# Nanobody substitutions against Protein impA

An arginine on a strand of the bacterial protein impA, with a histidine before it and another arginine after it, gives this binding site its character. A loop of mostly small residues leads into this basic patch, and a second loop presents a leucine, a proline and acidic side chains.

Target sequence: MNPPFDIPAVDTKPVSNMYSDKVPAGFPSPAADYAERPLDLNDYCIKKPAATFFVRAQGDSMRGVGIYDNDLLVVDRSLSAAHRRIVIAVVDGEFTVKRLDLSDPDRPVLRAENPEYQDIHLKDGNELQIFGVVRNVIHSTLDV

Starting nanobody: EVQLVESGGGLVQAGGSLRLSCVASGIPIEDIDLAWYRQPPGNERDWVATIDSVETDYADSVKGRFTVSRDNAKNTLYLQMNSLEPEDTATYYCWDPDRRIWGQGTLVTVSS

A model of the two together, with the target as the first chain:
Amino acid sequence: MNPPFDIPAVDTKPVSNMYSDKVPAGFPSPAADYAERPLDLNDYCIKKPAATFFVRAQGDSMRGVGIYDNDLLVVDRSLSAAHRRIVIAVVDGEFTVKRLDLSDPDRPVLRAENPEYQDIHLKDGNELQIFGVVRNVIHSTLDV
Amino acid sequence: EVQLVESGGGLVQAGGSLRLSCVASGIPIEDIDLAWYRQPPGNERDWVATIDSVETDYADSVKGRFTVSRDNAKNTLYLQMNSLEPEDTATYYCWDPDRRIWGQGTLVTVSS
């Protein structure tokens, strides 16, 4: 039996459909294909349930990449914290959401994606821990 | 013990092409995330590209000219470098971020 997993048990009963064609956000285009196939959002977002966590974003420092205050973040701790990934980091005991810059892997930088916010440079004196990689952002358009 | 060995460097004229290899030992290459870095003479290392289980990503300066690929049967990561420019002159390194292991590097010289 797989290791017991007691928190993100994902047993979805309803199956929702996804259309095969994209819907334009800019110019309208002819609808070409109404074919549908099942989509289970848990299968889409949760690749490793034992390593997957959900957190709410706080603040606006990542607005430039479409992460807004109170968005639900799907965090995967099994993914490597590679260059340019959006991560949940722990800096001096405090959590933050930033883009990881490993242009120089000896001098990590945590980049804000909002010009009103400063980047966090971690060369000397700080301890950087990566909690996990943000895989998906879920933004509600009805509760804003 | 995991080891990374680069090869394929050499002298090439501007506009030319070169393919670098990074052979992994001690672990299947499909089980590791790898990156290419380069160090121009007298300068710091710069990130070039990353490949992992999710995506391949490239520095802006090489996007469209360089391509990373894996050959699992040969346990090898490749860096195909096209349209080379003198600014691409550097020692190229393969890097495993999880194990913090560098290869020994392979020198690429692009002449005008």
């Amino acid at each position: 039996m797989n290791p017991p997993f007691d928190i993100p048990a994902v047993d979805t009963k309803p199956v929702s459909n996804m259309y095969s064609d994209k819907v334009p956000a800019g110019f309208p285009s002819p609808a070409a294909d109404y074919a549908e196939r099942p989509l289970d959002l848990n299968d889409y977002c949760i690749k490793k349930p034992a390593a997957t966590f959900f957190v709410r974003a706080q603040g606006d420092s990542m607005r430039g990449v479409g992460i807004y205050d109170n968005d639900l973040l799907v965090v995967d701790r099994s993914l490597s914290a590679a260059h340019r990934r959006i991560v949940i980091a722990v800096v001096d005991g405090e959590f933050t959401v930033k883009r990881l810059d490993l242009s120089d892997p000896d001098r990590p930088v945590l980049r804000a994606e909002n010009p009103e916010y400063q980047d966090i440079h971690l060369k000397d004196g700080n301890e950087l821990q990566i909690f996990g990689v943000v895989r998906n952002v879920i933004h509600s358009t009805l509760d804003v | 013990e995991v080891q990374l060995v680069e090869s394929g460097g050499g002298l090439v004229q501007a506009g030319g092409s070169l393919r670098l290899s990074c052979v992994a030992s001690g672990i299947p290459i499909e089980d590791i995330d790898l990156a290419w870095y380069r160090q121009p003479p007298g300068n710091e290392r710069d990130w070039v590209a990353t490949i992992d289980s999710v995506e391949t990503d490239y520095a802006d300066s090489v996007k469209g000219r360089f391509t990373v690929s894996r050959d699992n049967a040969k346990n090898t990561l490749y860096l195909q470098m096209n349209s080379l420019e003198p600014e691409d002159t550097a020692t190229y390194y393969c890097w495993d971020p999880d194990r913090r292991i560098w290869g020994q590097g392979t020198l690429v010289t692009v002449s005008s």

Numbering runs sequentially along each chain and follows no antibody scheme. In the starting complex, binder D57 and D52 in CDR2 pair with target R84 and R85 respectively, while binder D33 and D98 hydrogen bond to target S80. Aromatic side chains of the binder rest against target H83, R84 and P105. All structures and binding effects here are computed, not measured.

1. The D57Q mutant, altered in CDR2, is predicted to bind the target worse than the starting design. Binder D57 forms a salt bridge with target R84, and glutamine replaces its carboxylate with a longer, neutral amide. The mutant cannot be placed reliably on the target, so its contacts are unknown, though the missing charge is a plausible cause. D57 stays.

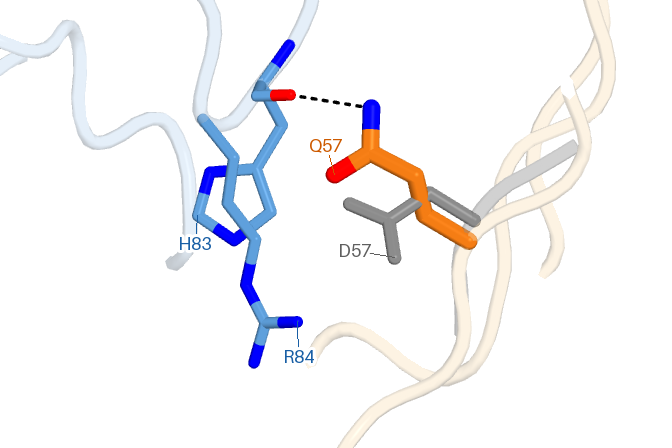
D57Q beside target H83 and R84, with the old side chain in gray, the new one in orange and target residues in blue. Each close-up shows one of several predicted models, with close polar atoms joined by dashes; some don't hold up in repeat predictions, and the text doesn't count them.

2. By the model's reckoning, D98F in CDR3 gives a weaker binder than the starting design. The aspartate hydrogen bonds to target S80, which a phenyl ring cannot do in the same way. No dependable binding geometry emerges for the mutant, so a poor fit of the bulky ring beside this polar loop residue is only an inference. The substitution is dropped.

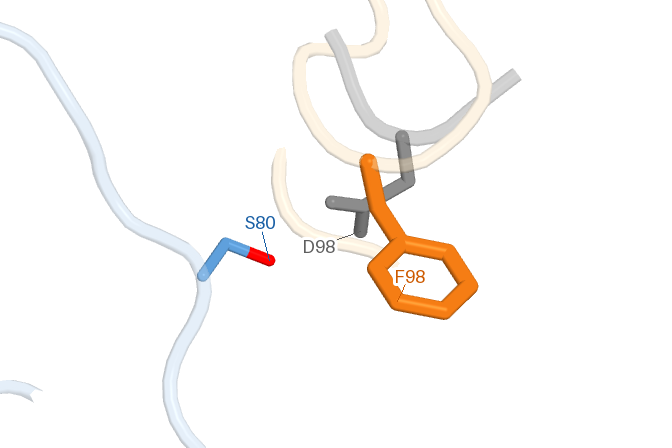
D98F, shown with target S80.

3. Mutant D33F, in CDR1, shows essentially no change in computed affinity. Binder D33 both hydrogen bonds to target S80 and lies against it. Phenylalanine gives up the hydrogen bond but covers target S80 and A82, and binder E55 gains a salt bridge to target R85. These gains may offset the loss. The starting design remains the best design so far.

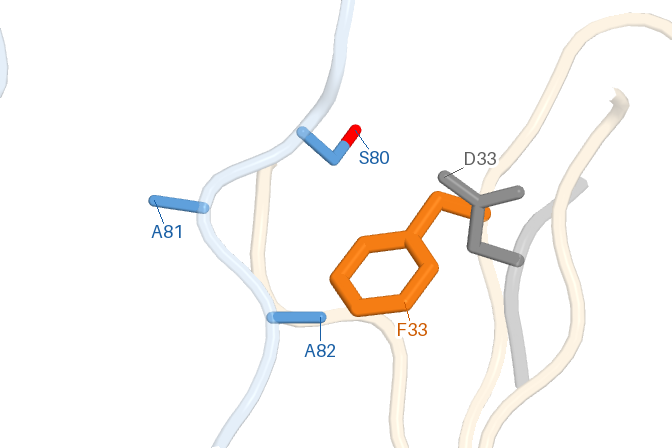
D33F, shown with target S80, A81 and A82.

4. Once D57E is introduced, the modelled interaction weakens. Glutamate keeps the charge that pairs with target R84 but carries it one methylene farther out, and the mutant's position on the target is uncertain. Negative charge alone therefore seems insufficient here, and the shorter reach of aspartate probably matters too. D57 is retained.

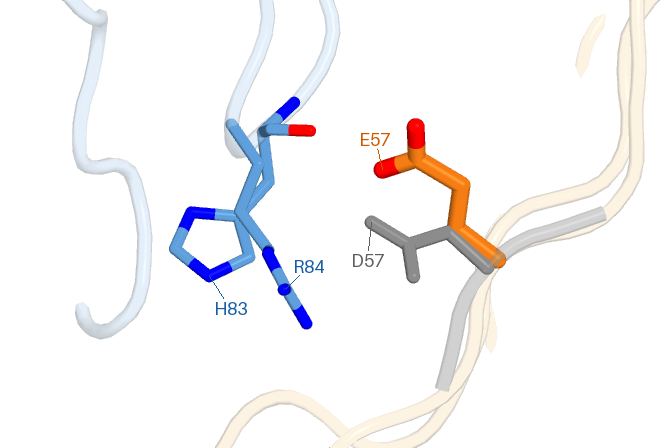
D57E, shown with target H83 and R84.

5. The D57S mutant is expected to bind worse than the starting design. Serine is short and polar, but it cannot reproduce the salt bridge to target R84, and again the complex is too uncertain to read. Taken with glutamine and glutamate, this suggests that the position needs both the charge and the length of aspartate. Serine is not kept.

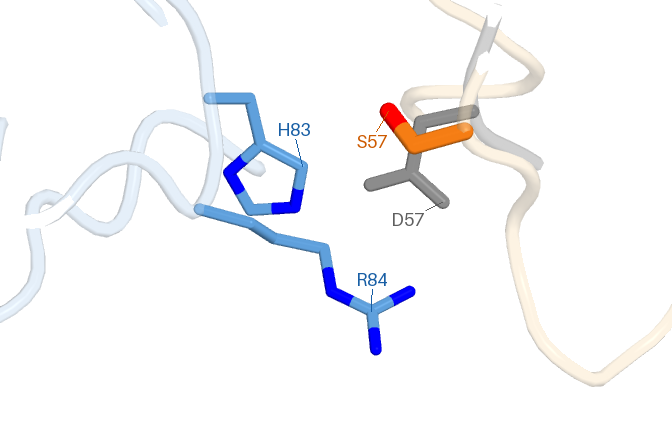
D57S, shown with target H83 and R84.

6. The model rates D98S about as good a binder as the starting design. The hydrogen bond from binder D98 to target S80 disappears, and serine makes no lasting contact in its place. That bond thus looks dispensable, which points to bulk or hydrophobicity as the likelier trouble with phenylalanine. The substitution is not carried forward.

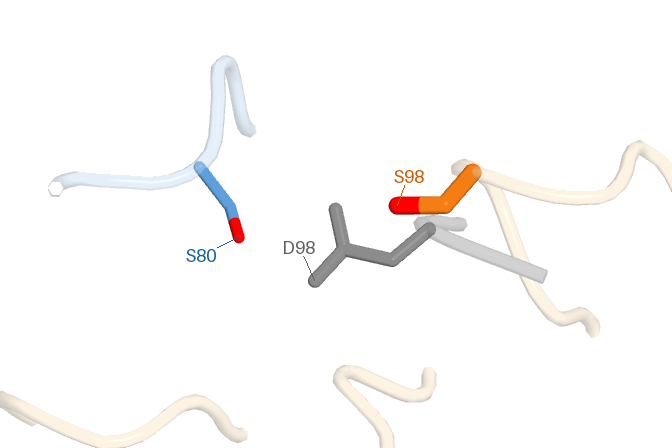
D98S, shown with target S80.

7. Mutant A59G, in CDR2, leaves predicted affinity about where it was. The alanine only grazes target R84, and glycine has no consistent contact. Elsewhere, binder D33 gains a hydrogen bond to the backbone of target S80, and binder D98 settles against the same serine, with no evident net benefit. A59 stays.

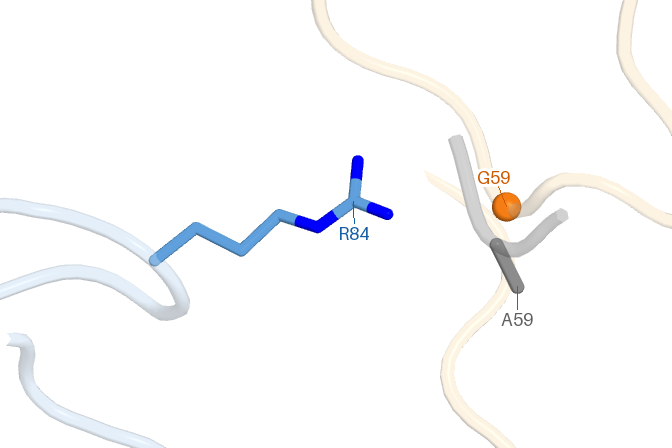
A59G, shown with target R84.

8. With D33R in place, the computed interaction weakens sharply. A short acid that hydrogen bonds to target S80 becomes a long cation, and the mutant has no trustworthy placement. Since phenylalanine is tolerated here, neither bulk nor loss of the acid seems enough to explain this. Positive charge facing a site that includes target R84 and R85 is the likelier fault. D33 stays.

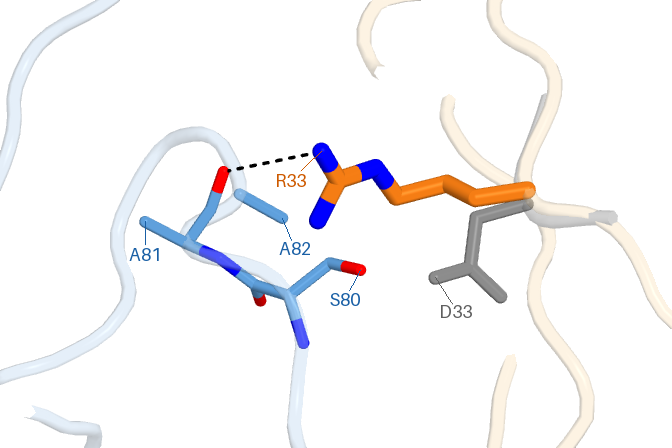
D33R, shown with target S80, A81 and A82.

9. The D98N mutant is predicted to bind better than the starting design. Asparagine only brushes target S80, where aspartate makes a hydrogen bond, so the contacts do not explain the gain. A neutral amide may be cheaper to desolvate while preserving a shape that serine and phenylalanine lack. This mutant becomes the best design so far, and D98N is carried forward.

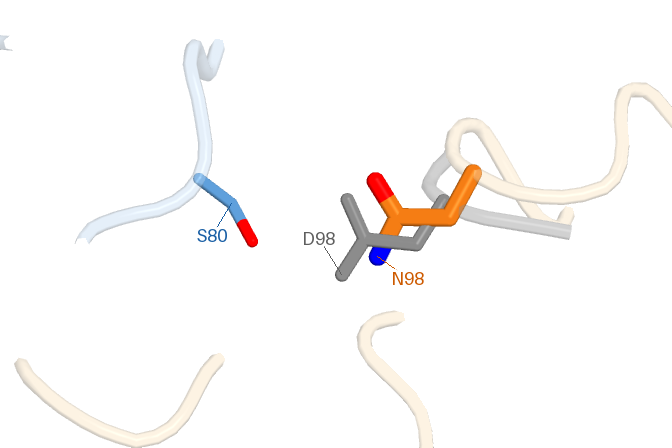
D98N, shown with target S80.

10. In the model, adding Y58W in CDR2 makes a stronger binder than D98N alone. In that background, binder Y58 has only a glancing contact with target R84, whereas W58 restores the backbone hydrogen bond seen in the starting complex. Because the bond involves the main chain, the larger ring probably acts indirectly, perhaps by steadying this stretch of CDR2. Y58W joins D98N in the best design so far.

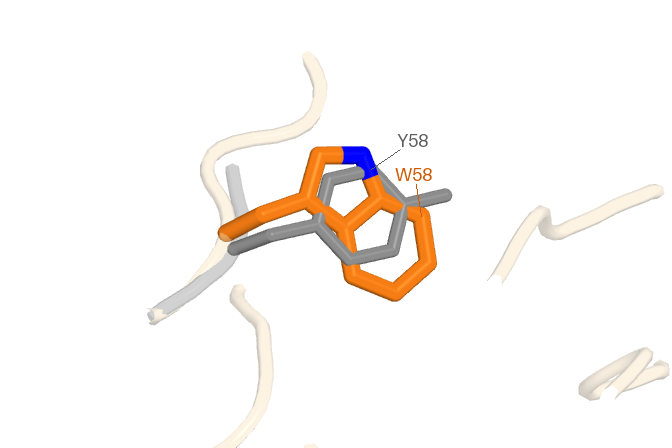
Y58W, with no target residue near enough to be drawn.

11. Mutant A59L brings no appreciable change in computed affinity over the best design so far. Neither alanine nor leucine keeps in contact with the target in this background. With glycine also neutral, side-chain size at binder position 59 appears to matter little over the range tried. The alanine remains.

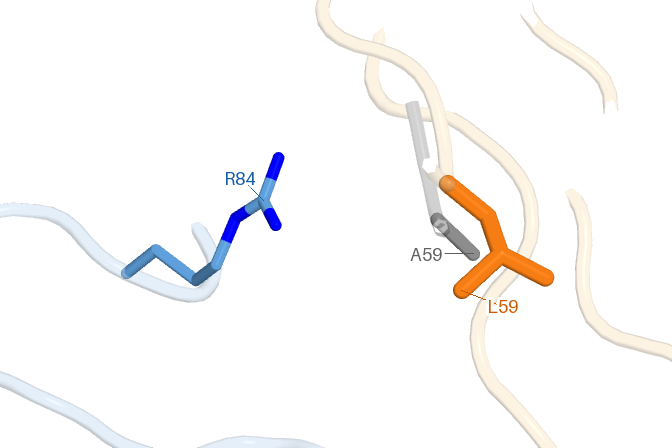
A59L, shown with target R84.

12. When E55W is introduced in CDR2, the predicted interaction weakens. Binder E55 makes only marginal contact with target R85 in this comparison, while tryptophan lies against that arginine. Aromatic rings often pair well with guanidinium groups, so the contacts alone do not account for the loss. The large ring may be awkward to accommodate at this spot. E55 is kept.

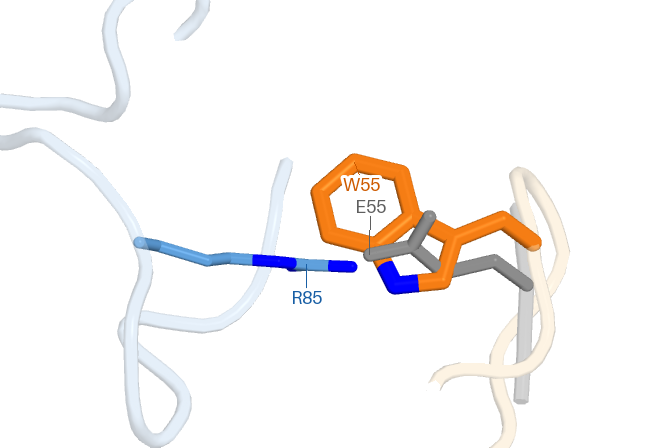
E55W, shown with target R85.

13. The D57K mutant is predicted to bind far worse than the best design so far. The salt bridge to target R84 is gone, lysine finds no stable partner, and neighbouring binder W58 loses its backbone hydrogen bond to the same arginine. Repulsion between like charges plausibly displaces this part of CDR2, spreading the damage beyond the substituted residue. D57 stays.

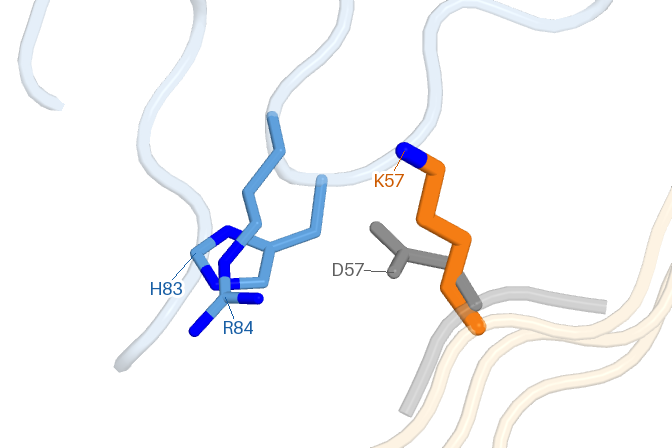
D57K, shown with target H83 and R84.

14. By the model's estimate, P97I in CDR3 gives a stronger binder than the best design so far. Proline has no persistent target contact, whereas isoleucine lightly touches target S80, A81 and A82, and binder W95 now rests on target L102. A branched hydrophobic side chain may suit this alanine-bearing loop, or removing proline may let CDR3 settle differently. P97I is carried forward with Y58W and D98N.

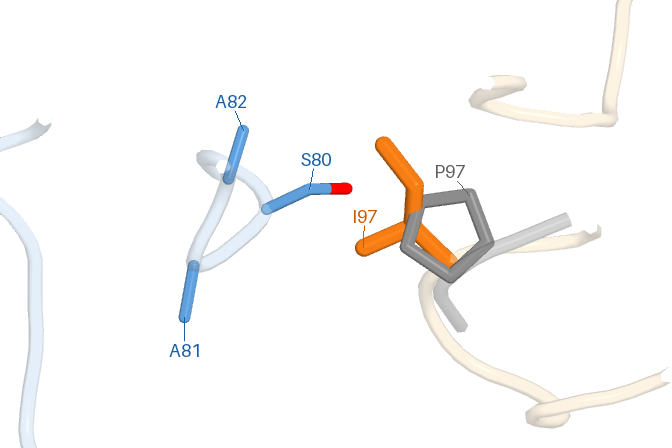
P97I, shown with target S80, A81 and A82.

15. Mutant D52Q, in CDR2, shows a loss in computed affinity. Binder D52 forms a salt bridge with target R85. Glutamine instead hydrogen bonds to that arginine and to the backbone of target S80. These neutral bonds apparently fail to repay the lost charge pairing, even though the side chain stays engaged. D52 is retained.

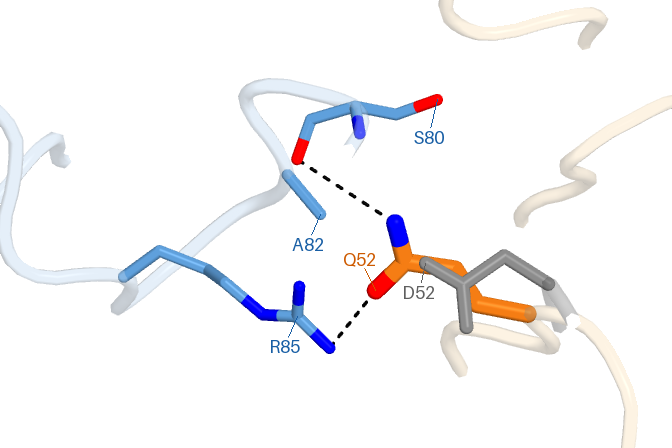
D52Q, shown with target S80, A82 and R85.

16. Once D33K is introduced, the modelled interaction weakens greatly. Lysine still lies against target S80 but lacks the aspartate's hydrogen bond, and new packing of binder D52 against target R85 does not rescue it. Phenylalanine loses the same bond without penalty, so the shared result for lysine and arginine points to positive charge as the cause. The substitution is dropped.

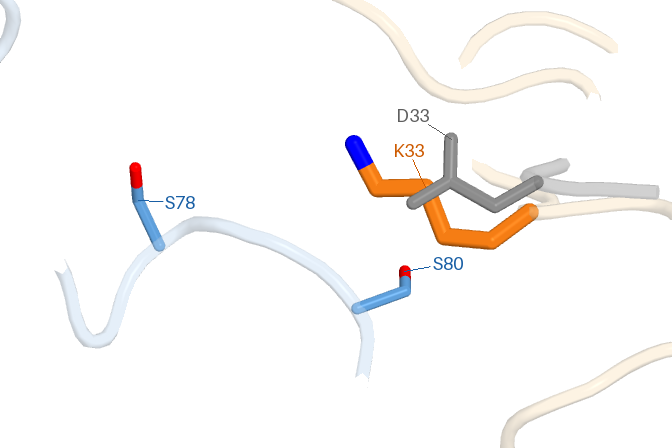
D33K, shown with target S78 and S80.

17. The E55K mutant is expected to bind about as well as the best design so far. In this background binder E55 forms a salt bridge with target R85, and lysine holds no regular contact. The bridge comes and goes between modelled complexes, which suggests a peripheral interaction, and a flexible lysine may turn toward solvent more easily than tryptophan can. E55 stays.

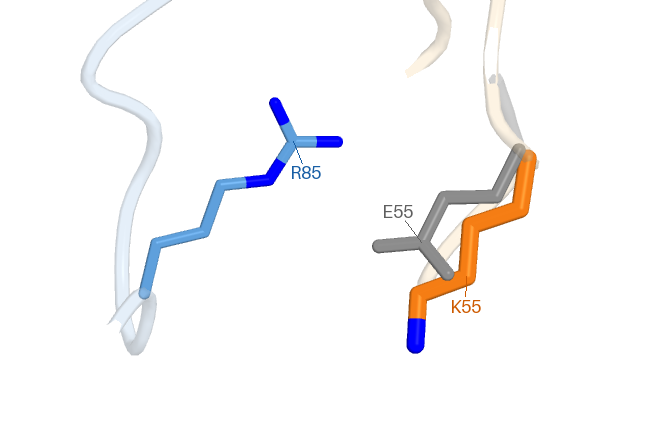
E55K, shown with target R85.

The best design overall carries Y58W, P97I and D98N. It is predicted to bind far better than the starting nanobody, and its interface is modelled with confidence.

Final sequence: EVQLVESGGGLVQAGGSLRLSCVASGIPIEDIDLAWYRQPPGNERDWVATIDSVETDWADSVKGRFTVSRDNAKNTLYLQMNSLEPEDTATYYCWDINRRIWGQGTLVTVSS

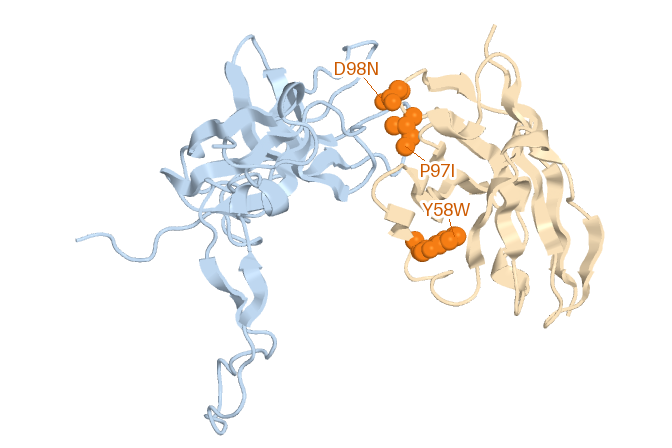
The whole final complex, with the target in pale blue, the binder in pale orange and the side chains that differ from the start as orange spheres.

The predictions favor a binder that meets the target's arginines with short acids in CDR2: D57 for target R84 and D52 for target R85. Every replacement tried at these positions loses predicted affinity, even glutamate at 57. Beside them, tryptophan is preferred to tyrosine at binder position 58, where the backbone bonds to target R84.

Along the target loop from S80 to A82, the predictions favor isoleucine over proline at binder position 97 and asparagine at 98, which hydrogen bonds to target S80 in the final model. Binder position 33 accepts either aspartate or phenylalanine.

The rest of the modelled interface is largely aromatic. Binder Y37, W95 and W102 gather against target P105, with Y37 also bonding to the backbone of target L102 and W95 lying against that leucine. Binder W47 covers target H83 and R84, binder T50 meets target A82, and binder R45 pairs with target D104 and D106. None of these binder positions is varied, so their value is inferred from structure alone.

The main thing to avoid, according to the predictions, is positive charge at binder positions 33 and 57, followed by loss of the aspartate at 52 or 57 and a large aromatic ring at 55 or 98. Position 59 offers no computed gain from either the smaller or the larger side chain tried.